# Reshaping a nanobody against pyridoxamine 5'-phosphate oxidase

The target, a pyridoxamine 5'-phosphate oxidase sequence from Streptomycetaceae: MEFEGRAALALLGRVRYGRLALTRGALPYIAVARHVVTDDSVLIRTDRSWGVDGTVVAYQADDLEAGWAVQFLGTARAFHPSTAQQALFGTDRQNDTSREPGHVYVRLDPRVHHRNDLASAW

The starting nanobody: QVQLQESGGGLVQAGGSLRLSCAASGNTDGIIFMGWYRQAPGKERELVAGIFEGVGAQYADSVKGRFTISRDNAKNTVYLQMNSLKPEDTAVYYCAVGNLGSGRSGRLYRYWGQGTQVTVSS

In silico complex, binder last:
């Protein structure tokens, strides 16, 4: 588990984007998100309107060409990112992180579930 | 495939220090883990220390504060600095590399070094 969980985090760090699976009003939704991996958590930036703080979510990212996908489950905890943490998100050409009003930052403490659903399809 | 070249083992008195190194070559683009395991006579092989890409180092409780693992990413080389050595550290130390396979398998393949003897005399 601990080895597999750290391996899943390393794979997650090779890509910039993923998807949150969440529930609003008893209905399932999938929200696009940007993430950054830290030593002990996944920092996720997504649209504030999803209202994910304090909820159990699943987060998935993948690399279809390399043939892997990883999924993490946990409680999303909103936080106010430091300047250094914001800089971690601001290096891609996706603009308008300077427009922070539309985004929320959540930390996911991964109780890691690693699954490769794509290997046999490709 | 990945080839591993280990060095740095030997005989040392208790309280002494050794530095192990392990260089990986071949198909190294998918390496997400490098580390050291050890196996003492009559015991199972155990993780001593490891580094996951982008996640940081993990240590066995028995070596925390005494051993330091580091990685030179440009050389695909991992080092284990072993300080304050104790007779119970006597074991064969194996370099280990976790390499994401090519193609769409999504599997993390583990490669082992040949092992190097570390003997700590009382």
């Amino acid at each position: 588990m601990e080895f597999e969980g750290r391996a899943a985090l390393a794979l997650l760090g090779r890509v910039r984007y993923g998807r949150l699976a969440l529930t609003r009003g008893a209905l399932p939704y999938i929200a696009v998100a940007r993430h950054v991996v830290t030593d002990d958590s996944v920092l996720i930036r997504t649209d504030r309107s999803w209202g994910v703080d304090g909820t159990v979510v699943a987060y998935q990212a993948d690399d279809l060409e390399a043939g892997w996908a990883v999924q993490f489950l946990g409680t999303a905890r909103a936080f106010h990112p430091s300047t250094a943490q914001q800089a971690l998100f601001g290096t891609d050409r996706q603009n308008d992180t300077s427009r922070e009003p539309g985004h929320v930052y959540v930390r996911l403490d991964p109780r890691v579930h690693h699954r490769n659903d794509l290997a046999s399809a490709w | 495939q990945v080839q591993l070249q280990e060095s740095g083992g030997g005989l040392v008195q208790a309280g002494g220090s050794l530095r192990l190194s392990c260089a990986a070559s071949g198909n190294t683009d998918g390496i997400i883990f490098m580390g050291w395991y050890r196996q003492a006579p009559g015991k199972e092989r155990e993780l001593v220390a490891g580094i996951f890409e982008g996640v940081g180092a993990q240590y066995a409780d028995s070596v925390k504060g005494r051993f330091t693992i580091s990685r030179d990413n440009a050389k695909n080389t991992v080092y284990l600095q072993m300080n304050s050595l104790k007779p119970e550290d006597t074991a064969v130390y194996y370099c280990a590399v976790g390499n994401l396979g090519s193609g769409r398998s999504g599997r993390l393949y583990r490669y082992w070094g040949q092992g190097t003897q570390v003997t700590v005399s009382s």

The site combines a target helix running through Phe3 and Arg14 with a patch around Gly67 and Arg115. The nanobody's CDR1 and CDR2 loops face the helix, and CDR3 reaches the patch. Numbering is sequential along each chain, with no antibody scheme.

All structures and outcomes here are computed, not measured. Each mutant carries replacements in the nanobody and is compared with the best design so far, the reference.

## Arg104 to Leu

Q: Suppose Arg104 becomes Leu. Would predicted binding suffer?

A: Yes, it would. This CDR3 arginine only grazes the target's Leu64 to Gly67 stretch, yet the mutant has no reliable pose. Losing a positive charge near target Glu65 may be responsible.

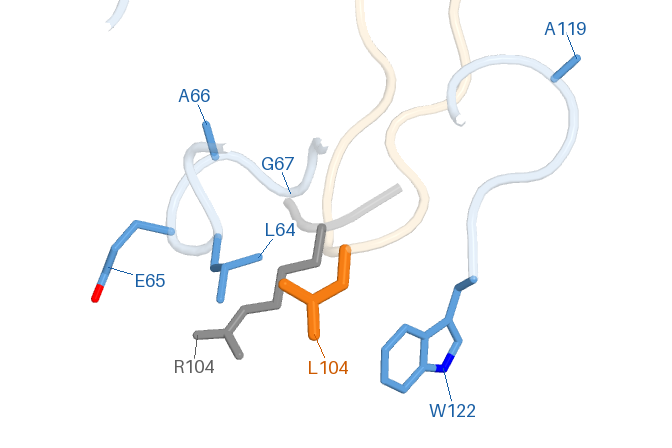
Arg104 to Leu near target Glu65 and Ala66, with the old side chain gray, the new one orange and target residues blue. Only one of the repeated predictions is pictured each time, with dashes for its possible hydrogen bonds; only those that persist from model to model count as bonds in the text.

## Ile32 to Asp

Q: Would you expect Ile32 to Asp to help engage the target?

A: No, it should hinder engagement greatly. In CDR1, Ile32 rests on target Ala7, Ala10 and Leu11. Burying a charge on that nonpolar face is probably costly, and no convincing pose emerges.

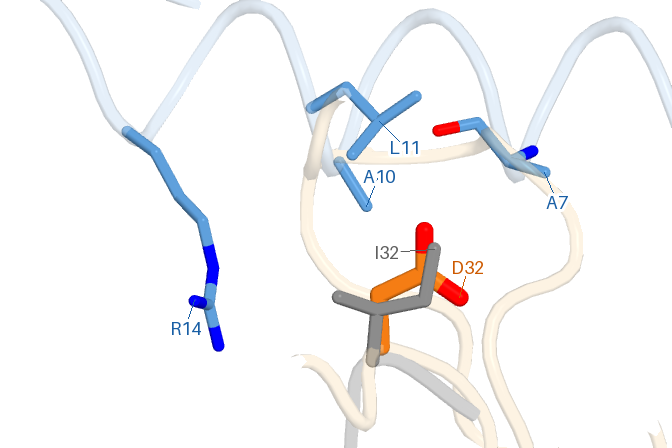
Ile32 to Asp, overlaid on the reference pose, beside target Ala7, Ala10 and Leu11.

## Gly106 to Leu

Q: Would the Gly106 to Leu mutant bind more weakly or more strongly?

A: More weakly, the prediction says. CDR3's Gly106 makes a backbone-to-backbone hydrogen bond with target Gly67. Such a close approach may leave no room for leucine, and the mutant's placement is uncertain.

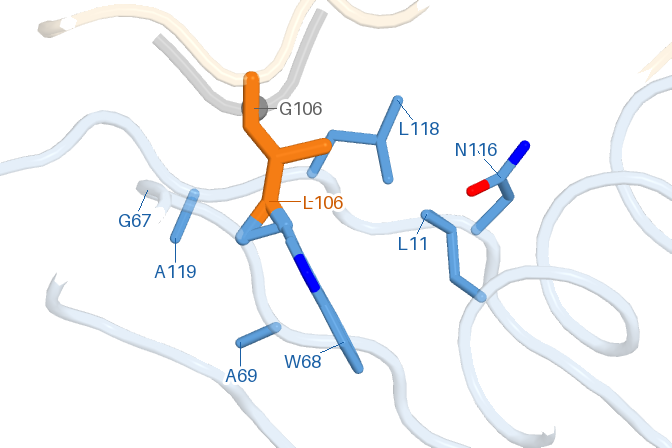
Gly106 to Leu near target Gly67 and Trp68.

## Leu108 to Met

Q: Should Leu108 to Met go into affinity maturation?

A: Yes, it is predicted to boost binding, and this mutant becomes the reference. Leu108 in CDR3 skims target Phe3 and Ala7, while methionine skims Ala7, Arg115 and Trp122. Binder Val55 gains packing on target Arg6, and binder Ile32 loses target Ala10. These shifts do not clearly explain the gain.

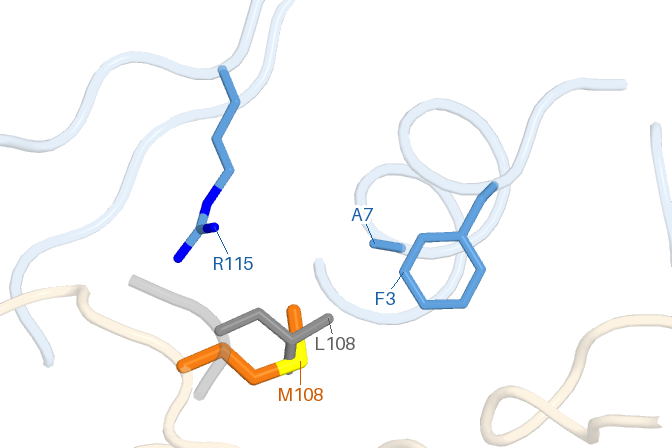
Leu108 to Met with target Phe3, Ala7 and Arg115.

## Gly98 to Val

Q: Hypothetically, would Gly98 to Val make binding worse or better?

A: Better, as modelled, so valine joins the reference. Gly98 in CDR3 has no consistent contact, whereas valine sits against target Phe3, plausibly filling a hydrophobic gap. Other contacts come and go, with binder Leu100 gaining target Trp68 and binder Phe52 losing target Ala10.

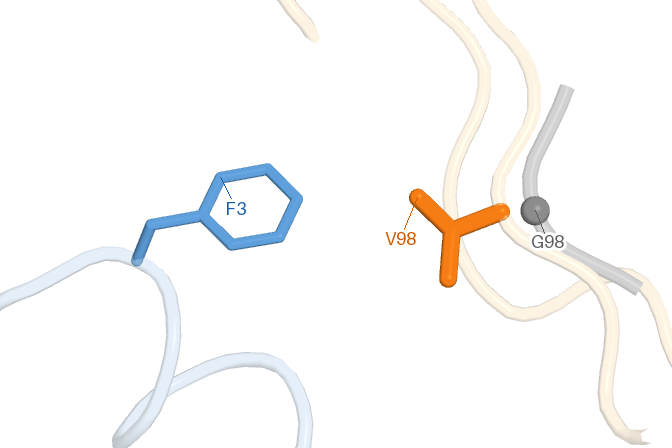
Gly98 to Val beside target Phe3.

## Phe52 to Ile

Q: Suppose Phe52 becomes Ile. Would the nanobody be a poorer binder?

A: Yes, a far poorer one by prediction, with no dependable pose. This CDR2 ring covers target Phe3, Arg6 and Ala7. Isoleucine is also hydrophobic but presumably cannot supply the same flat surface.

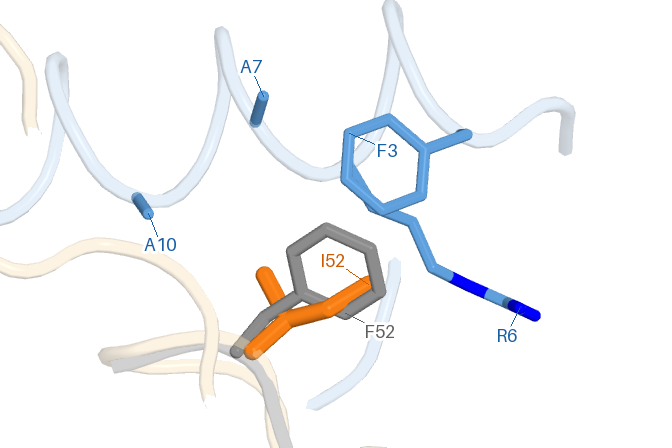
Phe52 to Ile, overlaid on the reference pose, with target Phe3, Arg6 and Ala7.

## Arg107 to Lys

Q: Would you expect Arg107 to Lys to help engagement?

A: No, predicted engagement is about the same, and arginine stays. Both side chains reach from CDR3 to form a salt bridge with target Asp117, so either positive charge seems to serve.

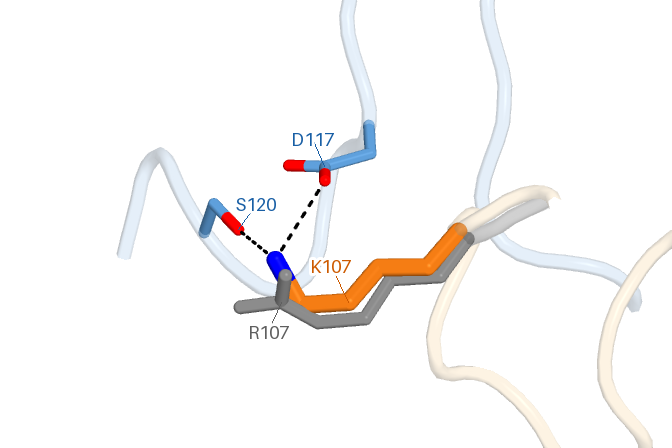
Arg107 to Lys near target Asp117 and Ser120.

## Asp29 to Ser

Q: Would the Asp29 to Ser mutant bind more weakly or more strongly?

A: Probably neither, as predicted binding is roughly equal. This CDR1 position hydrogen-bonds to target Arg14 through its backbone, which serine does too. The reference keeps Asp29.

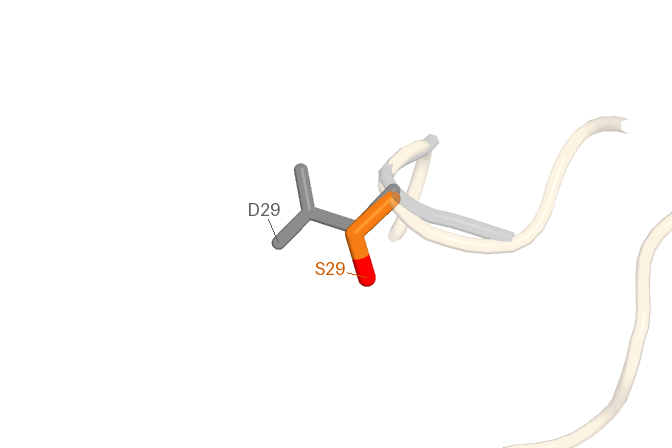
Asp29 to Ser, with no target residue close enough to draw.

## Ser105 to Asp and Met108 to Leu

Q: Should Ser105 to Asp with Met108 to Leu go into affinity maturation?

A: Yes, the pair is predicted to improve binding, and both enter the reference. Position 105 in CDR3 only brushes target Ala66, Gly67 and Asp117 either way. Met108, by now lying against target Ala7 and Arg115, gives way to a leucine against Leu11 and Arg115. Binder Leu100 also gains target Leu11. A tighter hydrophobic cluster may help, but neither replacement can claim the credit alone.

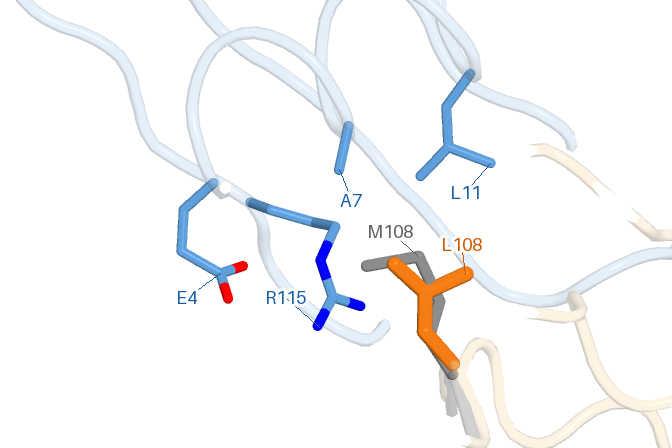
Met108 to Leu with target Ala7, Leu11 and Arg115.

## Gly106 to Ser and Leu108 to Val

Q: Hypothetically, would Gly106 to Ser with Leu108 to Val make binding worse or better?

A: Much worse in the prediction, with no settled pose. The reference's Gly106 backbone bonds to target Ala66 and Arg115, while Leu108 meets target Leu11 and Arg115. Serine may crowd the first contact, valine may fall short of the second, or both.

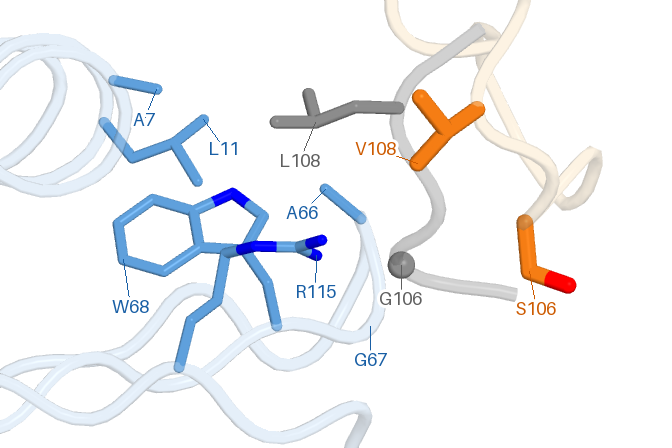
Gly106 to Ser and Leu108 to Val, overlaid on the reference pose, near target Leu11, Ala66 and Arg115.

## Leu108 to Ile

Q: Suppose Leu108 becomes Ile. Would binding be poorer?

A: Yes, computed binding is far poorer. Isoleucine keeps target Arg115 but loses Leu11, which binder Ile32 picks up, and binder Arg104 stops packing against target Glu65. Isoleucine branches next to the backbone, unlike leucine and methionine, and that shape may fit badly here.

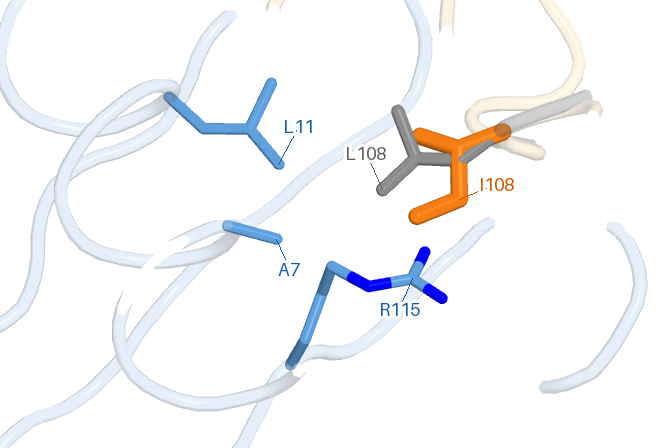
Leu108 to Ile with target Ala7, Leu11 and Arg115.

## Arg107 to Lys in the current reference

Q: Would you expect Arg107 to Lys to help in this setting?

A: No, modelled engagement again seems unaffected, and arginine stays. Here it only grazes target Arg115, while lysine lies against target Asp117. Neither contact appears decisive.

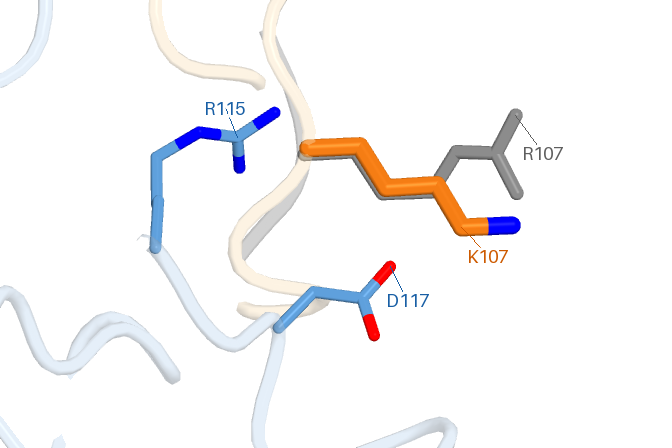
Arg107 to Lys near target Arg115 and Asp117.

## Phe52 to Asp and Glu53 to Tyr

Q: Would the mutant with Phe52 to Asp and Glu53 to Tyr bind more weakly or more strongly?

A: Far more weakly, by prediction, and no trustworthy pose appears. The pair removes both the ring over target Phe3, Arg6 and Ala7 and CDR2's salt bridge to target Arg14. Phe52 to Ile suggests that losing the ring could be enough.

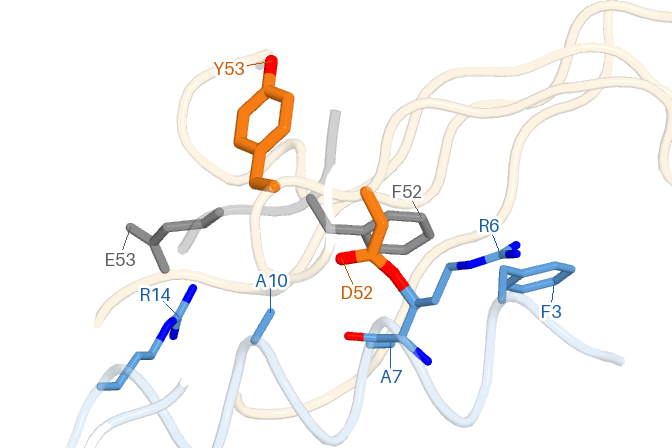
Phe52 to Asp and Glu53 to Tyr near target Phe3, Arg6 and Arg14.

## Glu53 to Thr

Q: Should Glu53 to Thr go into affinity maturation?

A: It is optional, since predicted binding barely changes, and Glu53 stays. Threonine just brushes target Ala10. The salt bridge to target Arg14 disappears, as does binder Ile31's backbone bond to it, so both look dispensable.

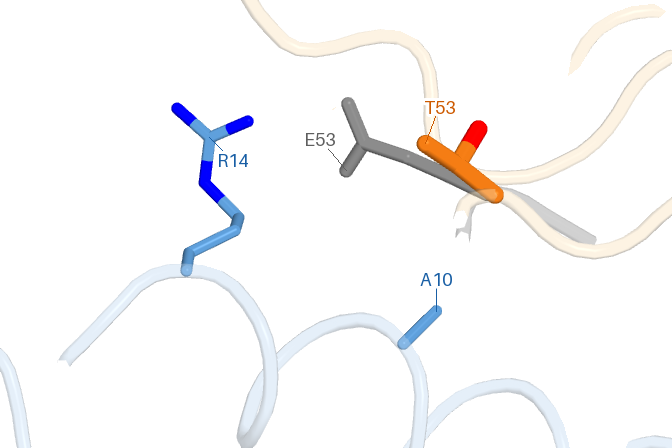
Glu53 to Thr with target Ala10 and Arg14.

## Gln58 to Lys and Asp105 to Ser

Q: Hypothetically, would Gln58 to Lys with Asp105 to Ser make binding worse or better?

A: Neither, as modelled, and the reference stands. Gln58 hydrogen-bonds and packs with target Arg6, whereas lysine puts a like charge beside it. Position 105 stays in light contact. The apparent repulsion has no net cost, though the two effects could offset each other.

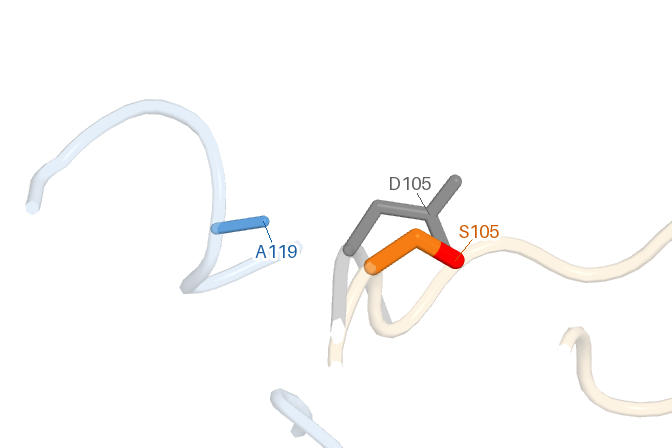
Asp105 to Ser near target Ala119.

## Gly30 to Ser and Val55 to Ile

Q: Suppose Gly30 becomes Ser and Val55 becomes Ile. Would binding be poorer?

A: No, it is predicted to be about as good, and neither is kept. Position 30 in CDR1 still skims target Arg14. In CDR2, isoleucine covers target Arg6, Leu9 and Ala10 as valine does, suggesting room for a slightly larger hydrophobic group.

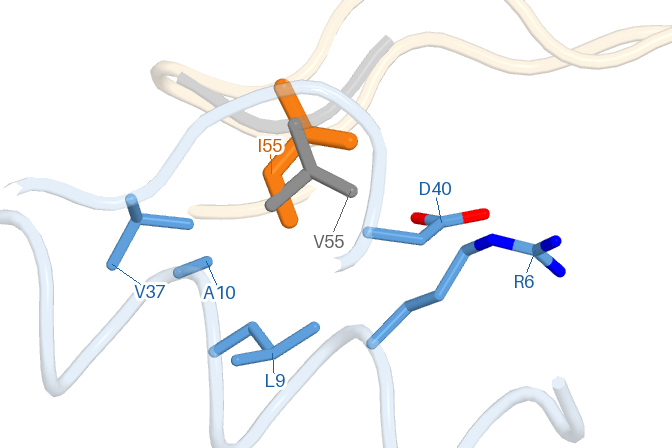
Val55 to Ile with target Arg6, Leu9 and Ala10.

## Val55 to Lys

Q: Would you expect Val55 to Lys to help engagement?

A: No, it should hinder engagement severely. Lysine gains a salt bridge to target Asp40 but abandons the packing on Arg6, Leu9 and Ala10, and binder Ile32 loses target Ala10 too. The charge pair apparently cannot replace that nonpolar contact.

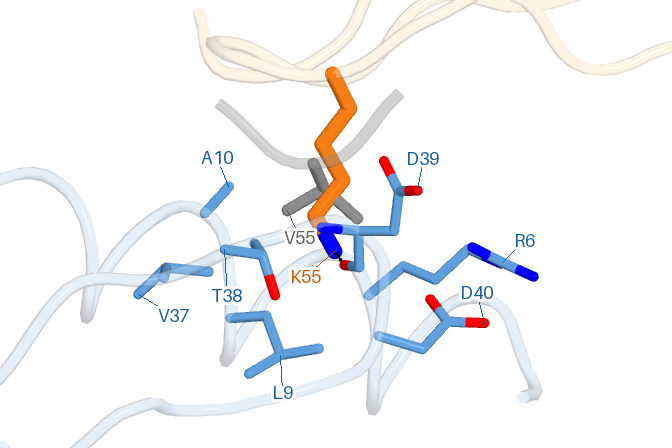
Val55 to Lys near target Leu9, Ala10 and Asp40.

## Phe52 to Trp and Glu53 to Asp

Q: Would the mutant with Phe52 to Trp and Glu53 to Asp bind more weakly or more strongly?

A: More weakly, the prediction says. Tryptophan still covers target Phe3, Arg6 and Ala7, but the shorter aspartate loses the salt bridge to target Arg14. Binder Phe33 and Val55 also lose target Phe3 and Arg6, respectively. Since Thr53 is tolerated, the bulkier ring is the likelier cause, though it is not tested alone.

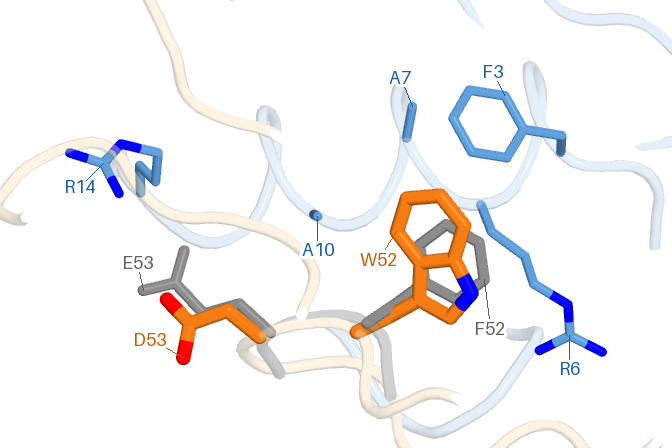
Phe52 to Trp and Glu53 to Asp with target Phe3, Arg6 and Arg14.

## The final design

The best design differs from the start by Gly98 to Val and Ser105 to Asp, with position 108 back at leucine. Its predicted binding is far better, and confidence in its modelled interface is moderate.

Its sequence: QVQLQESGGGLVQAGGSLRLSCAASGNTDGIIFMGWYRQAPGKERELVAGIFEGVGAQYADSVKGRFTISRDNAKNTVYLQMNSLKPEDTAVYYCAVVNLGSGRDGRLYRYWGQGTQVTVSS

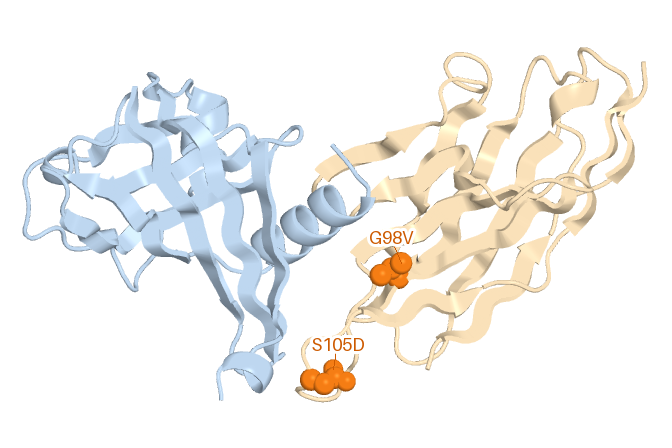
The final complex, with the target pale blue, the nanobody pale orange and changed side chains as orange spheres.

## What this target wants

The predictions favor well-fitted hydrophobic side chains along the target helix. On the binder, that means Ile32 over target Ala7 and Ala10, Phe52 and Val98 against target Phe3, and Val55 or perhaps isoleucine over target Leu9 and Ala10. At the neighboring patch, they favor Gly106 for close backbone bonding, Arg104 near target Glu65, and Leu108 between target Leu11 and Arg115, with methionine also workable.

Binder positions 29, 53 and 107 tolerate the single replacements tried. The predictions argue against charge at 32 or 55, losing the ring at 52 or probably enlarging it, leucine at 104, added bulk at 106, and branching next to the backbone at 108.